The binder covers a patch of carboxymethylenebutenolidase homolog from Xenopus tropicalis where helices and loops bring together aromatic, aliphatic and charged side chains. All structures here are computed rather than measured, so every effect on binding is a prediction too.

The target sequence is: MANEACPCPCDIGDKIEYGAKGQEVQIEHIKAYVSKPHSSTDKAVIVVQDIFGWQLPNTRFMADLLTAHGYITICPDFFVGQEPWKPSNDRSTFTEWLQTRQATKVEKEINVVLKYLKEQCHVKKIGVIGFCWGGVVTHHLMLKYPELKAGVSFYGIIRDVEDRYNLLNPTLFIFAEMDHVIPLEQVSLLEEKLKVHSKVDFQVKVFPKQTHGFVHRKNEDINPEDKPFIEEARKNMLEWLHKYIN

The starting design, a 74-residue minibinder, is: SWVRKLGESALGLLPDVDEEAAERAIRAAEGLPDRAWPILFSVVFNVVEGSDPSALSDHLRFAQEALEELRRAQ

Predicted starting complex, target first:
Amino acid sequence: MANEACPCPCDIGDKIEYGAKGQEVQIEHIKAYVSKPHSSTDKAVIVVQDIFGWQLPNTRFMADLLTAHGYITICPDFFVGQEPWKPSNDRSTFTEWLQTRQATKVEKEINVVLKYLKEQCHVKKIGVIGFCWGGVVTHHLMLKYPELKAGVSFYGIIRDVEDRYNLLNPTLFIFAEMDHVIPLEQVSLLEEKLKVHSKVDFQVKVFPKQTHGFVHRKNEDINPEDKPFIEEARKNMLEWLHKYIN
Amino acid sequence: SWVRKLGESALGLLPDVDEEAAERAIRAAEGLPDRAWPILFSVVFNVVEGSDPSALSDHLRFAQEALEELRRAQ
Repeated sequence: MANEACPCPCDIGDKIEYGAKGQEVQIEHIKAYVSKPHSSTDKAVIVVQDIFGWQLPNTRFMADLLTAHGYITICPDFFVGQEPWKPSNDRSTFTEWLQTRQATKVEKEINVVLKYLKEQCHVKKIGVIGFCWGGVVTHHLMLKYPELKAGVSFYGIIRDVEDRYNLLNPTLFIFAEMDHVIPLEQVSLLEEKLKVHSKVDFQVKVFPKQTHGFVHRKNEDINPEDKPFIEEARKNMLEWLHKYIN
Repeated sequence: SWVRKLGESALGLLPDVDEEAAERAIRAAEGLPDRAWPILFSVVFNVVEGSDPSALSDHLRFAQEALEELRRAQ
């Protein structure tokens, strides 16, 4: 698979050799990956998958990174047992595939997850992060769920809706300069409008030379020119979460 | 082509489409299908997620302009 050939949302990314440290659990109607630190905590982060699903090793690596920094971490199956996108899928089927996996149709799943974190894990402060499709979910949730005290959206399509600037809690948006899914003009407009309309803290960061998926789907160990950008984006995420849900 | 099928499936969800503009966009995308895919991905996403029709028209116009720029660069 060509790792650098195309900045494409269908590019599943670099293969990583990663043994996940958490467990798969059943929570009401959905499954989820749950990872807990050794020390007790009342802080959690919800990790929202991309189109390749909740079992992607790259996504579980990011969840375990958050656990290593002291958060209870959960990556729910937001597709609710439906198959994730596969690189071999016929692109002409994408519209129909997406119609049953809409980023804004996650209310049942997020409510189940929030209940689990509060009642079973005794969590008091909850943040959310998400990648690509999950970046769109993250942005949507930060508009609708005041219980989510901080959000980090990675390369999420900016939905063309009137209320997209009405953030309820602090949100960090991370984009890639060379992301052909998300035009820089739309990113610039988002930042401009948030500066005028947002009543909460936000940041919009565009990483030079980087492409869609760079934070979780690139392997920094085999991409030395990308490594500083990948590490900085992860650091920005951790600093944001620490500031607002620590 | 997969491009045409994808473009037509997205257009089938829209209530009032400028059909000549849509046909021009599809033909432009067919000229460079792999380079058009990220743009089409974004369009389909916005169509399926139910954007305001007036704002969606602007999005479609931006997509058409991006595809034409891509075609001229080839």

The binder's third helix lies across target Phe94, Leu98, Trp133, Ile157 and Val181, with the first and fourth helices also touching the target. Edits always refer to the binder, and each variant is made from the template, the best design so far.

Which is predicted to bind more tightly, the A10V/F62R variant or the starting design? The variant, which becomes the template. In the first helix, Val10 only grazes target Thr95, as alanine does. In the fourth, Arg62 brushes target Glu185 and Gln186, where phenylalanine has no lasting contact. A positive charge may suit this acidic neighborhood, but such light contacts explain little, and neither edit is tested alone.

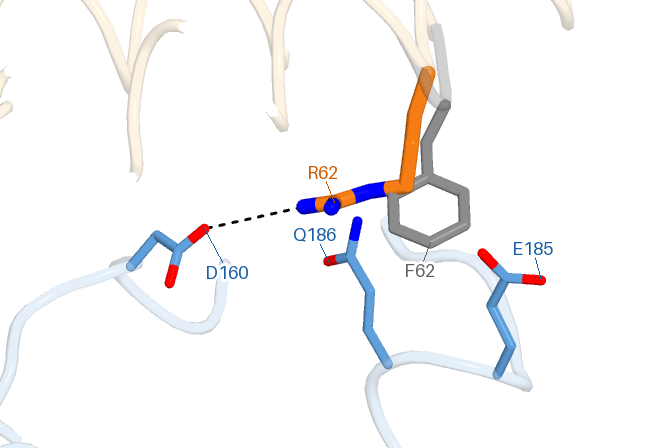
F62R is shown with the old side chain in gray, the new one in orange, and target Asp160, Glu185 and Gln186 in blue. In every panel, a dashed line is a polar contact in that particular model; the text goes by what most predictions agree on, which may be fewer bonds.

Might F41M/S42N/S51D be expected to bind more poorly? No, binding should be similar, and the template stays. In the third helix, Met41 keeps target Phe94 and touches Pro9 but gives up the ring's contacts with target Ile51, Ile157 and Val181. Binder Asn42 hydrogen-bonds to the backbone of target Val181, which serine rests against, and Asp51 in the following loop settles against target Val161. Gains and losses may cancel, or each may be small.

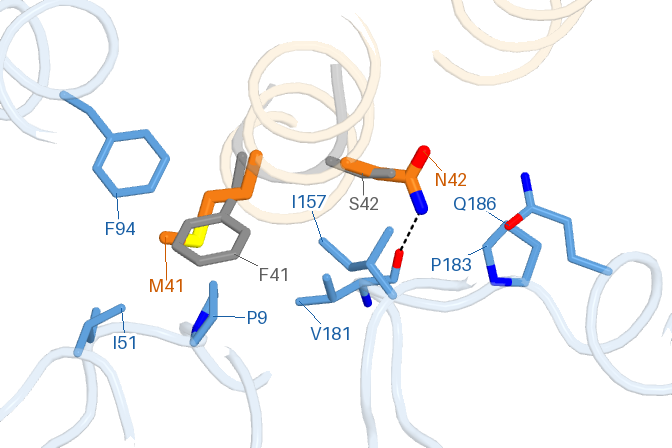
F41M and S42N are shown with target residues including Ile51, Phe94, Ile157 and Val181.

How would R27E/D58R change the modeled interaction? It likely wouldn't, so the template is unchanged. Position 27, in the second helix, stays clear of the target either way. In the fourth helix, Arg58 replaces an unengaged aspartate and forms a salt bridge with target Asp160. The charges match, yet no net benefit appears, and binder Pro38 and Phe41 lose some packing.

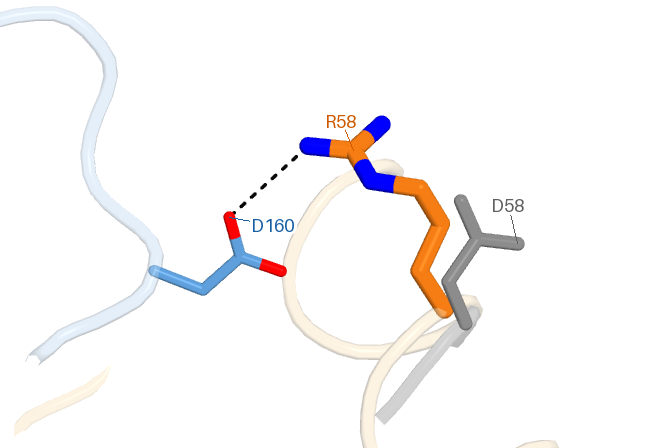
D58R is shown beside target Asp160.

Is predicted binding preserved in S42N/S51D/D52P/D58R? It is preserved and slightly improved, making this the new template. Binder Asn42 again bonds to the backbone of target Val181, and Arg58 pairs with target Asp160. Where serine only skims the surface, binder Asp51 forms a salt bridge with target Arg159 and a hydrogen bond to the Asp160 backbone.

Binder Pro52 touches the target as lightly as the aspartate it replaces, but removes a negative charge near target Asp160 and may stiffen the loop. Better charge matching across the set is a plausible explanation, though no single edit can take the credit.

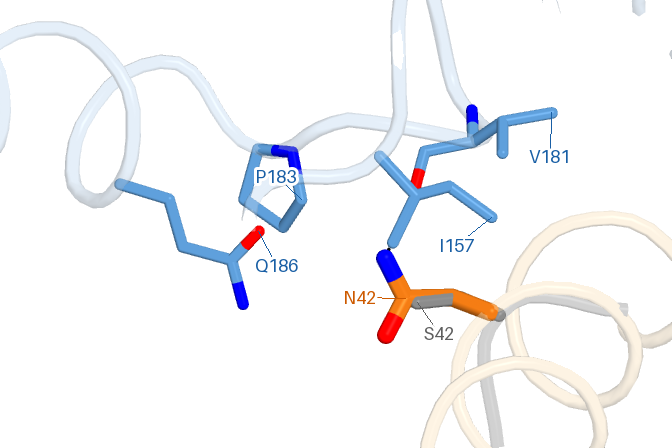
S42N is shown with target Ile157, Val181, Pro183 and Gln186.

Does R35P/F41M strengthen predicted binding? No, it stays about the same, and the template stands. Position 35, early in the third helix, has no stable target contact before or after. Met41 retains target Phe94 while releasing Pro9, Ile157 and Val181, which suggests that the ring's broader reach is dispensable.

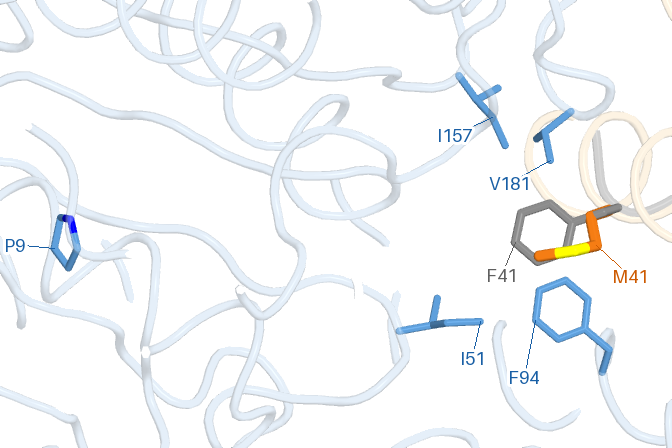
F41M is shown with target Pro9, Ile51, Phe94, Ile157 and Val181.

Does V10A/N46L/D51S/P52D favor binding or disfavor it? It is predicted to disfavor it and is set aside. Binder Ser51 loses the salt bridge to target Arg159 and the bond to the Asp160 backbone, while binder Asp52 returns a negative charge to that area. In the third helix, Leu46 leans on target Ile157, replacing a polar residue that lightly touches the same loop. Ala10, like valine, grazes target Thr95. A poorer polar match to the target loop may be responsible, but the edits are not separated.

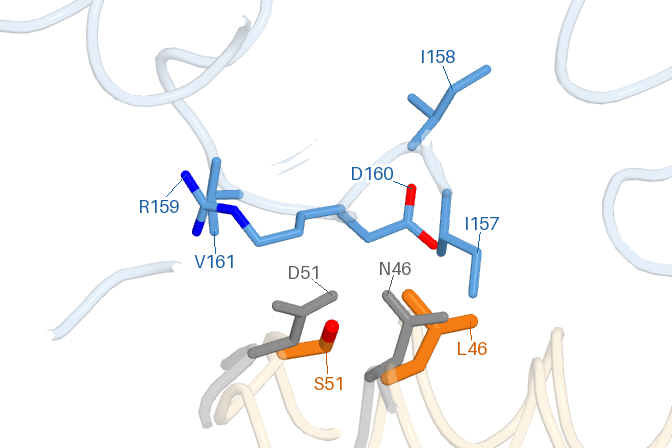
N46L and D51S are shown along the target loop from Ile157 to Val161.

Between L14R/F41M/H59T and the template, which should bind more tightly? The prediction favors the variant, and all three edits are carried forward. Loop position 14 has no persistent target contact as either residue. Met41 again narrows its packing to target Phe94, and Thr59 in the fourth helix gives up histidine's contact with target Asp160. The edited residues' own contacts therefore do not explain the gain. It may be indirect, since binder Leu13, Trp37 and Glu49 now rest against target Gln99, Trp85 and Thr104, respectively.

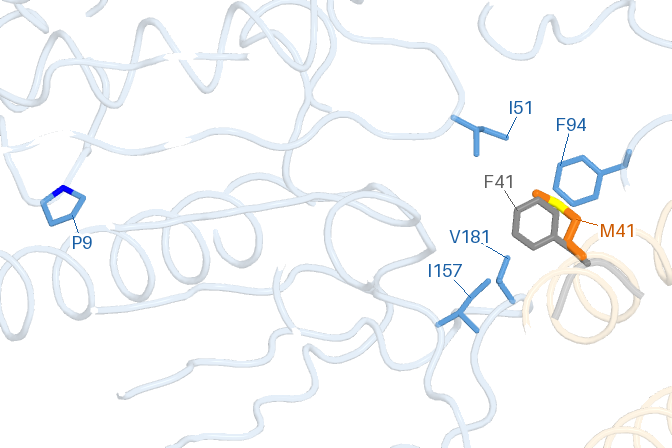
F41M is shown among target Pro9, Ile51, Phe94, Ile157 and Val181.

Would poorer binding be expected from M41F/F45Y/N46R? No, it should be similar, and the template is retained. Phe41 recovers its broad hydrophobic contacts, while Tyr45 keeps phenylalanine's place against target Leu98, Trp133 and Ile157 and adds Val136. Arg46 turns a light touch into hydrogen bonds with target Gln186 and the Ile158 backbone. However, binder Val48 and Glu49 lose backbone hydrogen bonds involving target Gln102 and Thr104, perhaps offsetting those additions.

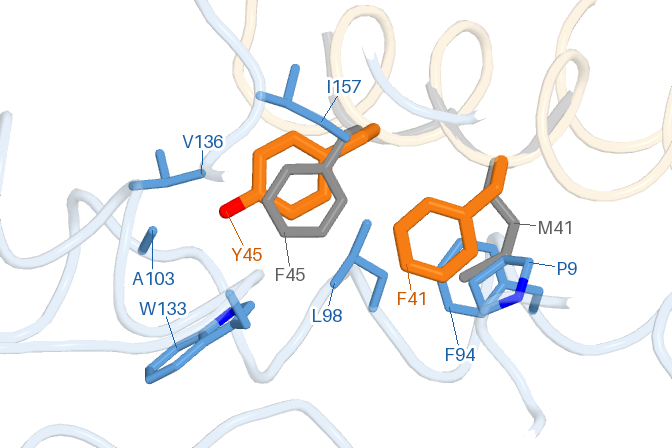
F45Y and M41F are shown with target residues including Phe94, Leu98, Trp133, Val136 and Ile157.

What would R35P/V47A do to the computed interaction? Probably little, and neither edit is kept. Pro35 reaches target Met1, whereas arginine has no steady partner, and position 47 in the same helix stays off the interface. Chain ends are often mobile, so touching the target's first residue may be worth little.

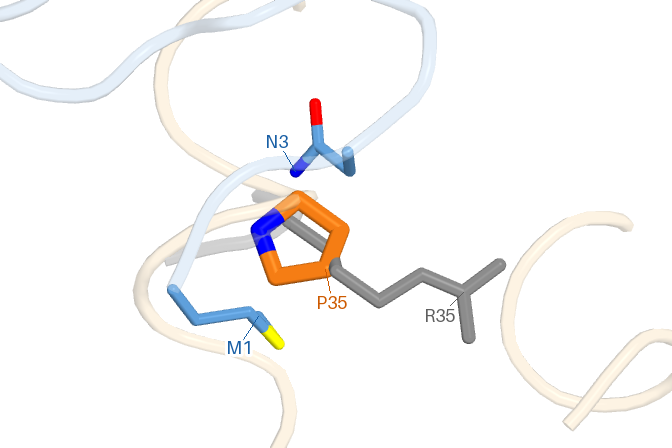
R35P is shown near target Met1 and Asn3.

Is binding expected to be preserved in S9L/N42V/E49V? No, it is predicted to fall, so the template stays. In the first helix, Leu9 touches target Thr95 and Glu96 but loses serine's hydrogen bond to Thr95. Val42 trades the bond to the target Val181 backbone for nonpolar contact. Val49 still meets target Thr104 and Arg159, but cannot reproduce glutamate's bonds to the Thr104 side chain and the Ala103 and Thr104 backbone. Covering polar groups without satisfying them is a likely cost, though each edit's share is unknown.

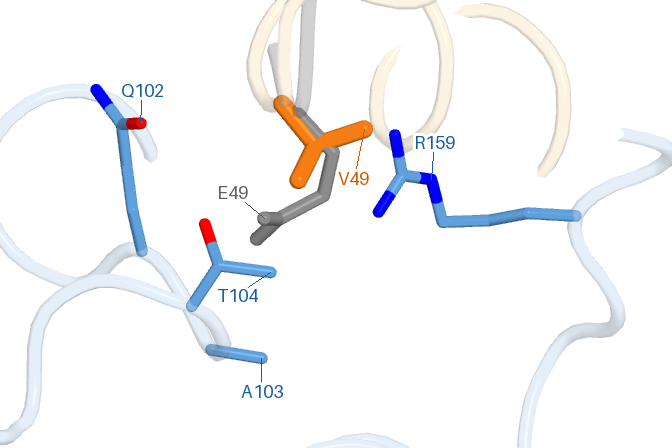
E49V is shown with target Gln102, Ala103, Thr104 and Arg159.

Does V44L/V48M strengthen modeled binding? No, it weakens it, and the variant is dropped. Both edits enlarge valines on the third helix, yet both reduce their packing. Leu44 keeps target Phe94 but loses Thr95. Met48 keeps target Leu98 and Gln99 but holds Gln102 only through a backbone hydrogen bond. Binder Ser9 also loses its bond to target Thr95. The helices probably sit too close here to accommodate both longer side chains.

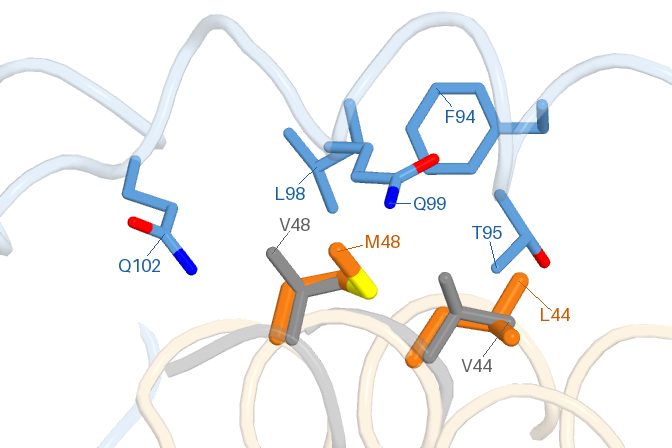
V48M and V44L are shown against target Phe94, Thr95, Leu98, Gln99 and Gln102.

Does N42S/R62F favor or disfavor predicted binding? Neither, it seems, and the template holds. Like asparagine, Ser42 bonds to the backbone of target Val181. Phe62 gives up arginine's salt bridges to target Asp160 and Glu185 but still lies against Glu185 and Gln186. Those exposed bridges thus appear unnecessary in this setting, perhaps because water competes for the charges.

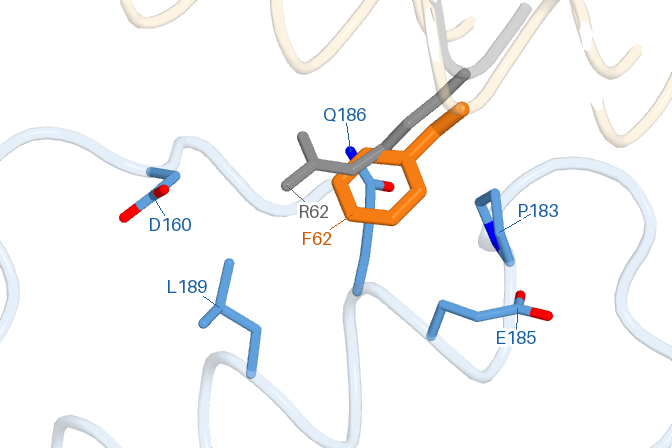
R62F is shown with target Asp160, Pro183, Glu185, Gln186 and Leu189.

Compare W2E/N46H/R62Y with the template: which is predicted to bind more tightly? The template, which is kept. In the first helix, tryptophan covers target Arg91 and Ser92, whereas Glu2 pairs with target Arg91 but approaches the like-charged Asp90. His46 rests on target Ile157 in place of asparagine's light loop contacts. Tyr62 exchanges arginine's salt bridges for contact with target Pro183 and a bond to the His180 backbone. Repulsion and lost aromatic packing at binder position 2 could contribute, but the other edits cannot be cleared.

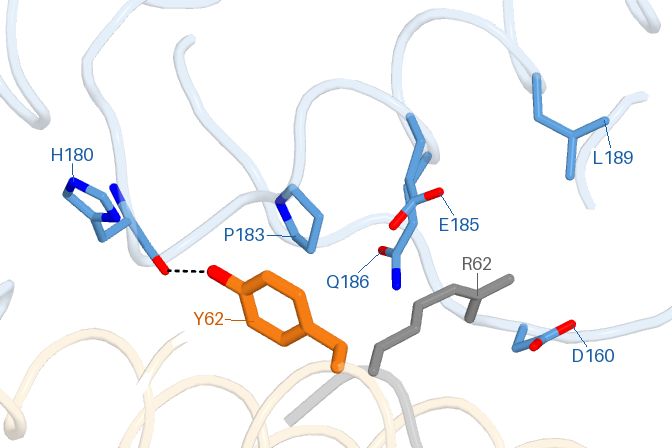
R62Y is shown with target residues including Asp160, His180, Pro183 and Glu185.

Might L13T/D51V be expected to bind less well? No, binding should be comparable, and the template remains. In the first helix, Thr13 keeps leucine's contact with target Gln99 and adds a hydrogen bond. Val51 loses the salt bridge to target Arg159 but lies along Arg159, Asp160 and Val161, so packing may substitute for charge pairing here.

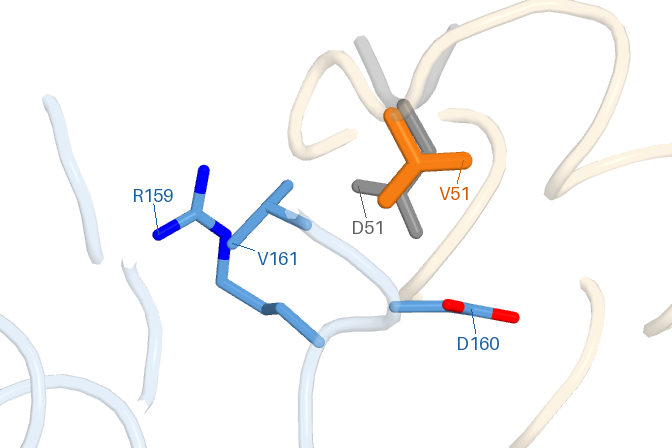
D51V is shown beside target Arg159, Asp160 and Val161.

The best design overall carries A10V/L14R/F41M/S42N/S51D/D52P/D58R/H59T/F62R. It is predicted to bind far better than the start, and its interface is modeled with confidence.

Its sequence is: SWVRKLGESVLGLRPDVDEEAAERAIRAAEGLPDRAWPILMNVVFNVVEGDPPSALSRTLRRAQEALEELRRAQ

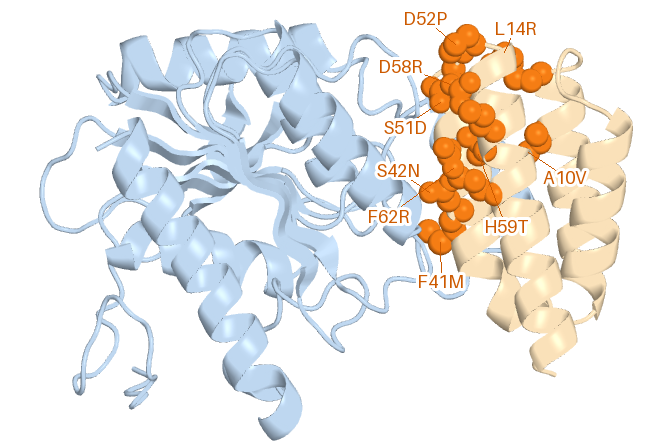
The whole final complex is shown with the target in pale blue, the binder in pale orange, and side chains that differ from the start as orange spheres.

The predictions favor a binder whose third helix carries the interface. Aromatic Trp37 meets target Trp85, Arg91 and Phe94, and phenylalanine or tyrosine at binder position 45 meets target Leu98, Trp133 and Ile157. Methionine or phenylalanine serves at binder position 41, with compact valines at 44 and 48.

Around this core, they favor hydrogen-bonding partners: Ser9 for target Thr95, asparagine or serine at 42 for the target Val181 backbone, and Glu49 for target Ala103 and Thr104. At the edges, the best design keeps Trp2 and Asp34 against target Arg91, and sets Asp51, Pro52 and Arg58 along the target's Arg159 to Val161 loop. Binder positions 51 and 62 also appear to accept nonpolar residues that maintain contact.

The predictions discourage enlarging both valines or making positions 9, 42 and 49 hydrophobic together. More tentatively, because these edits come only in combinations, they argue against leucine or histidine at binder position 46 and an acidic side chain beside target Asp90.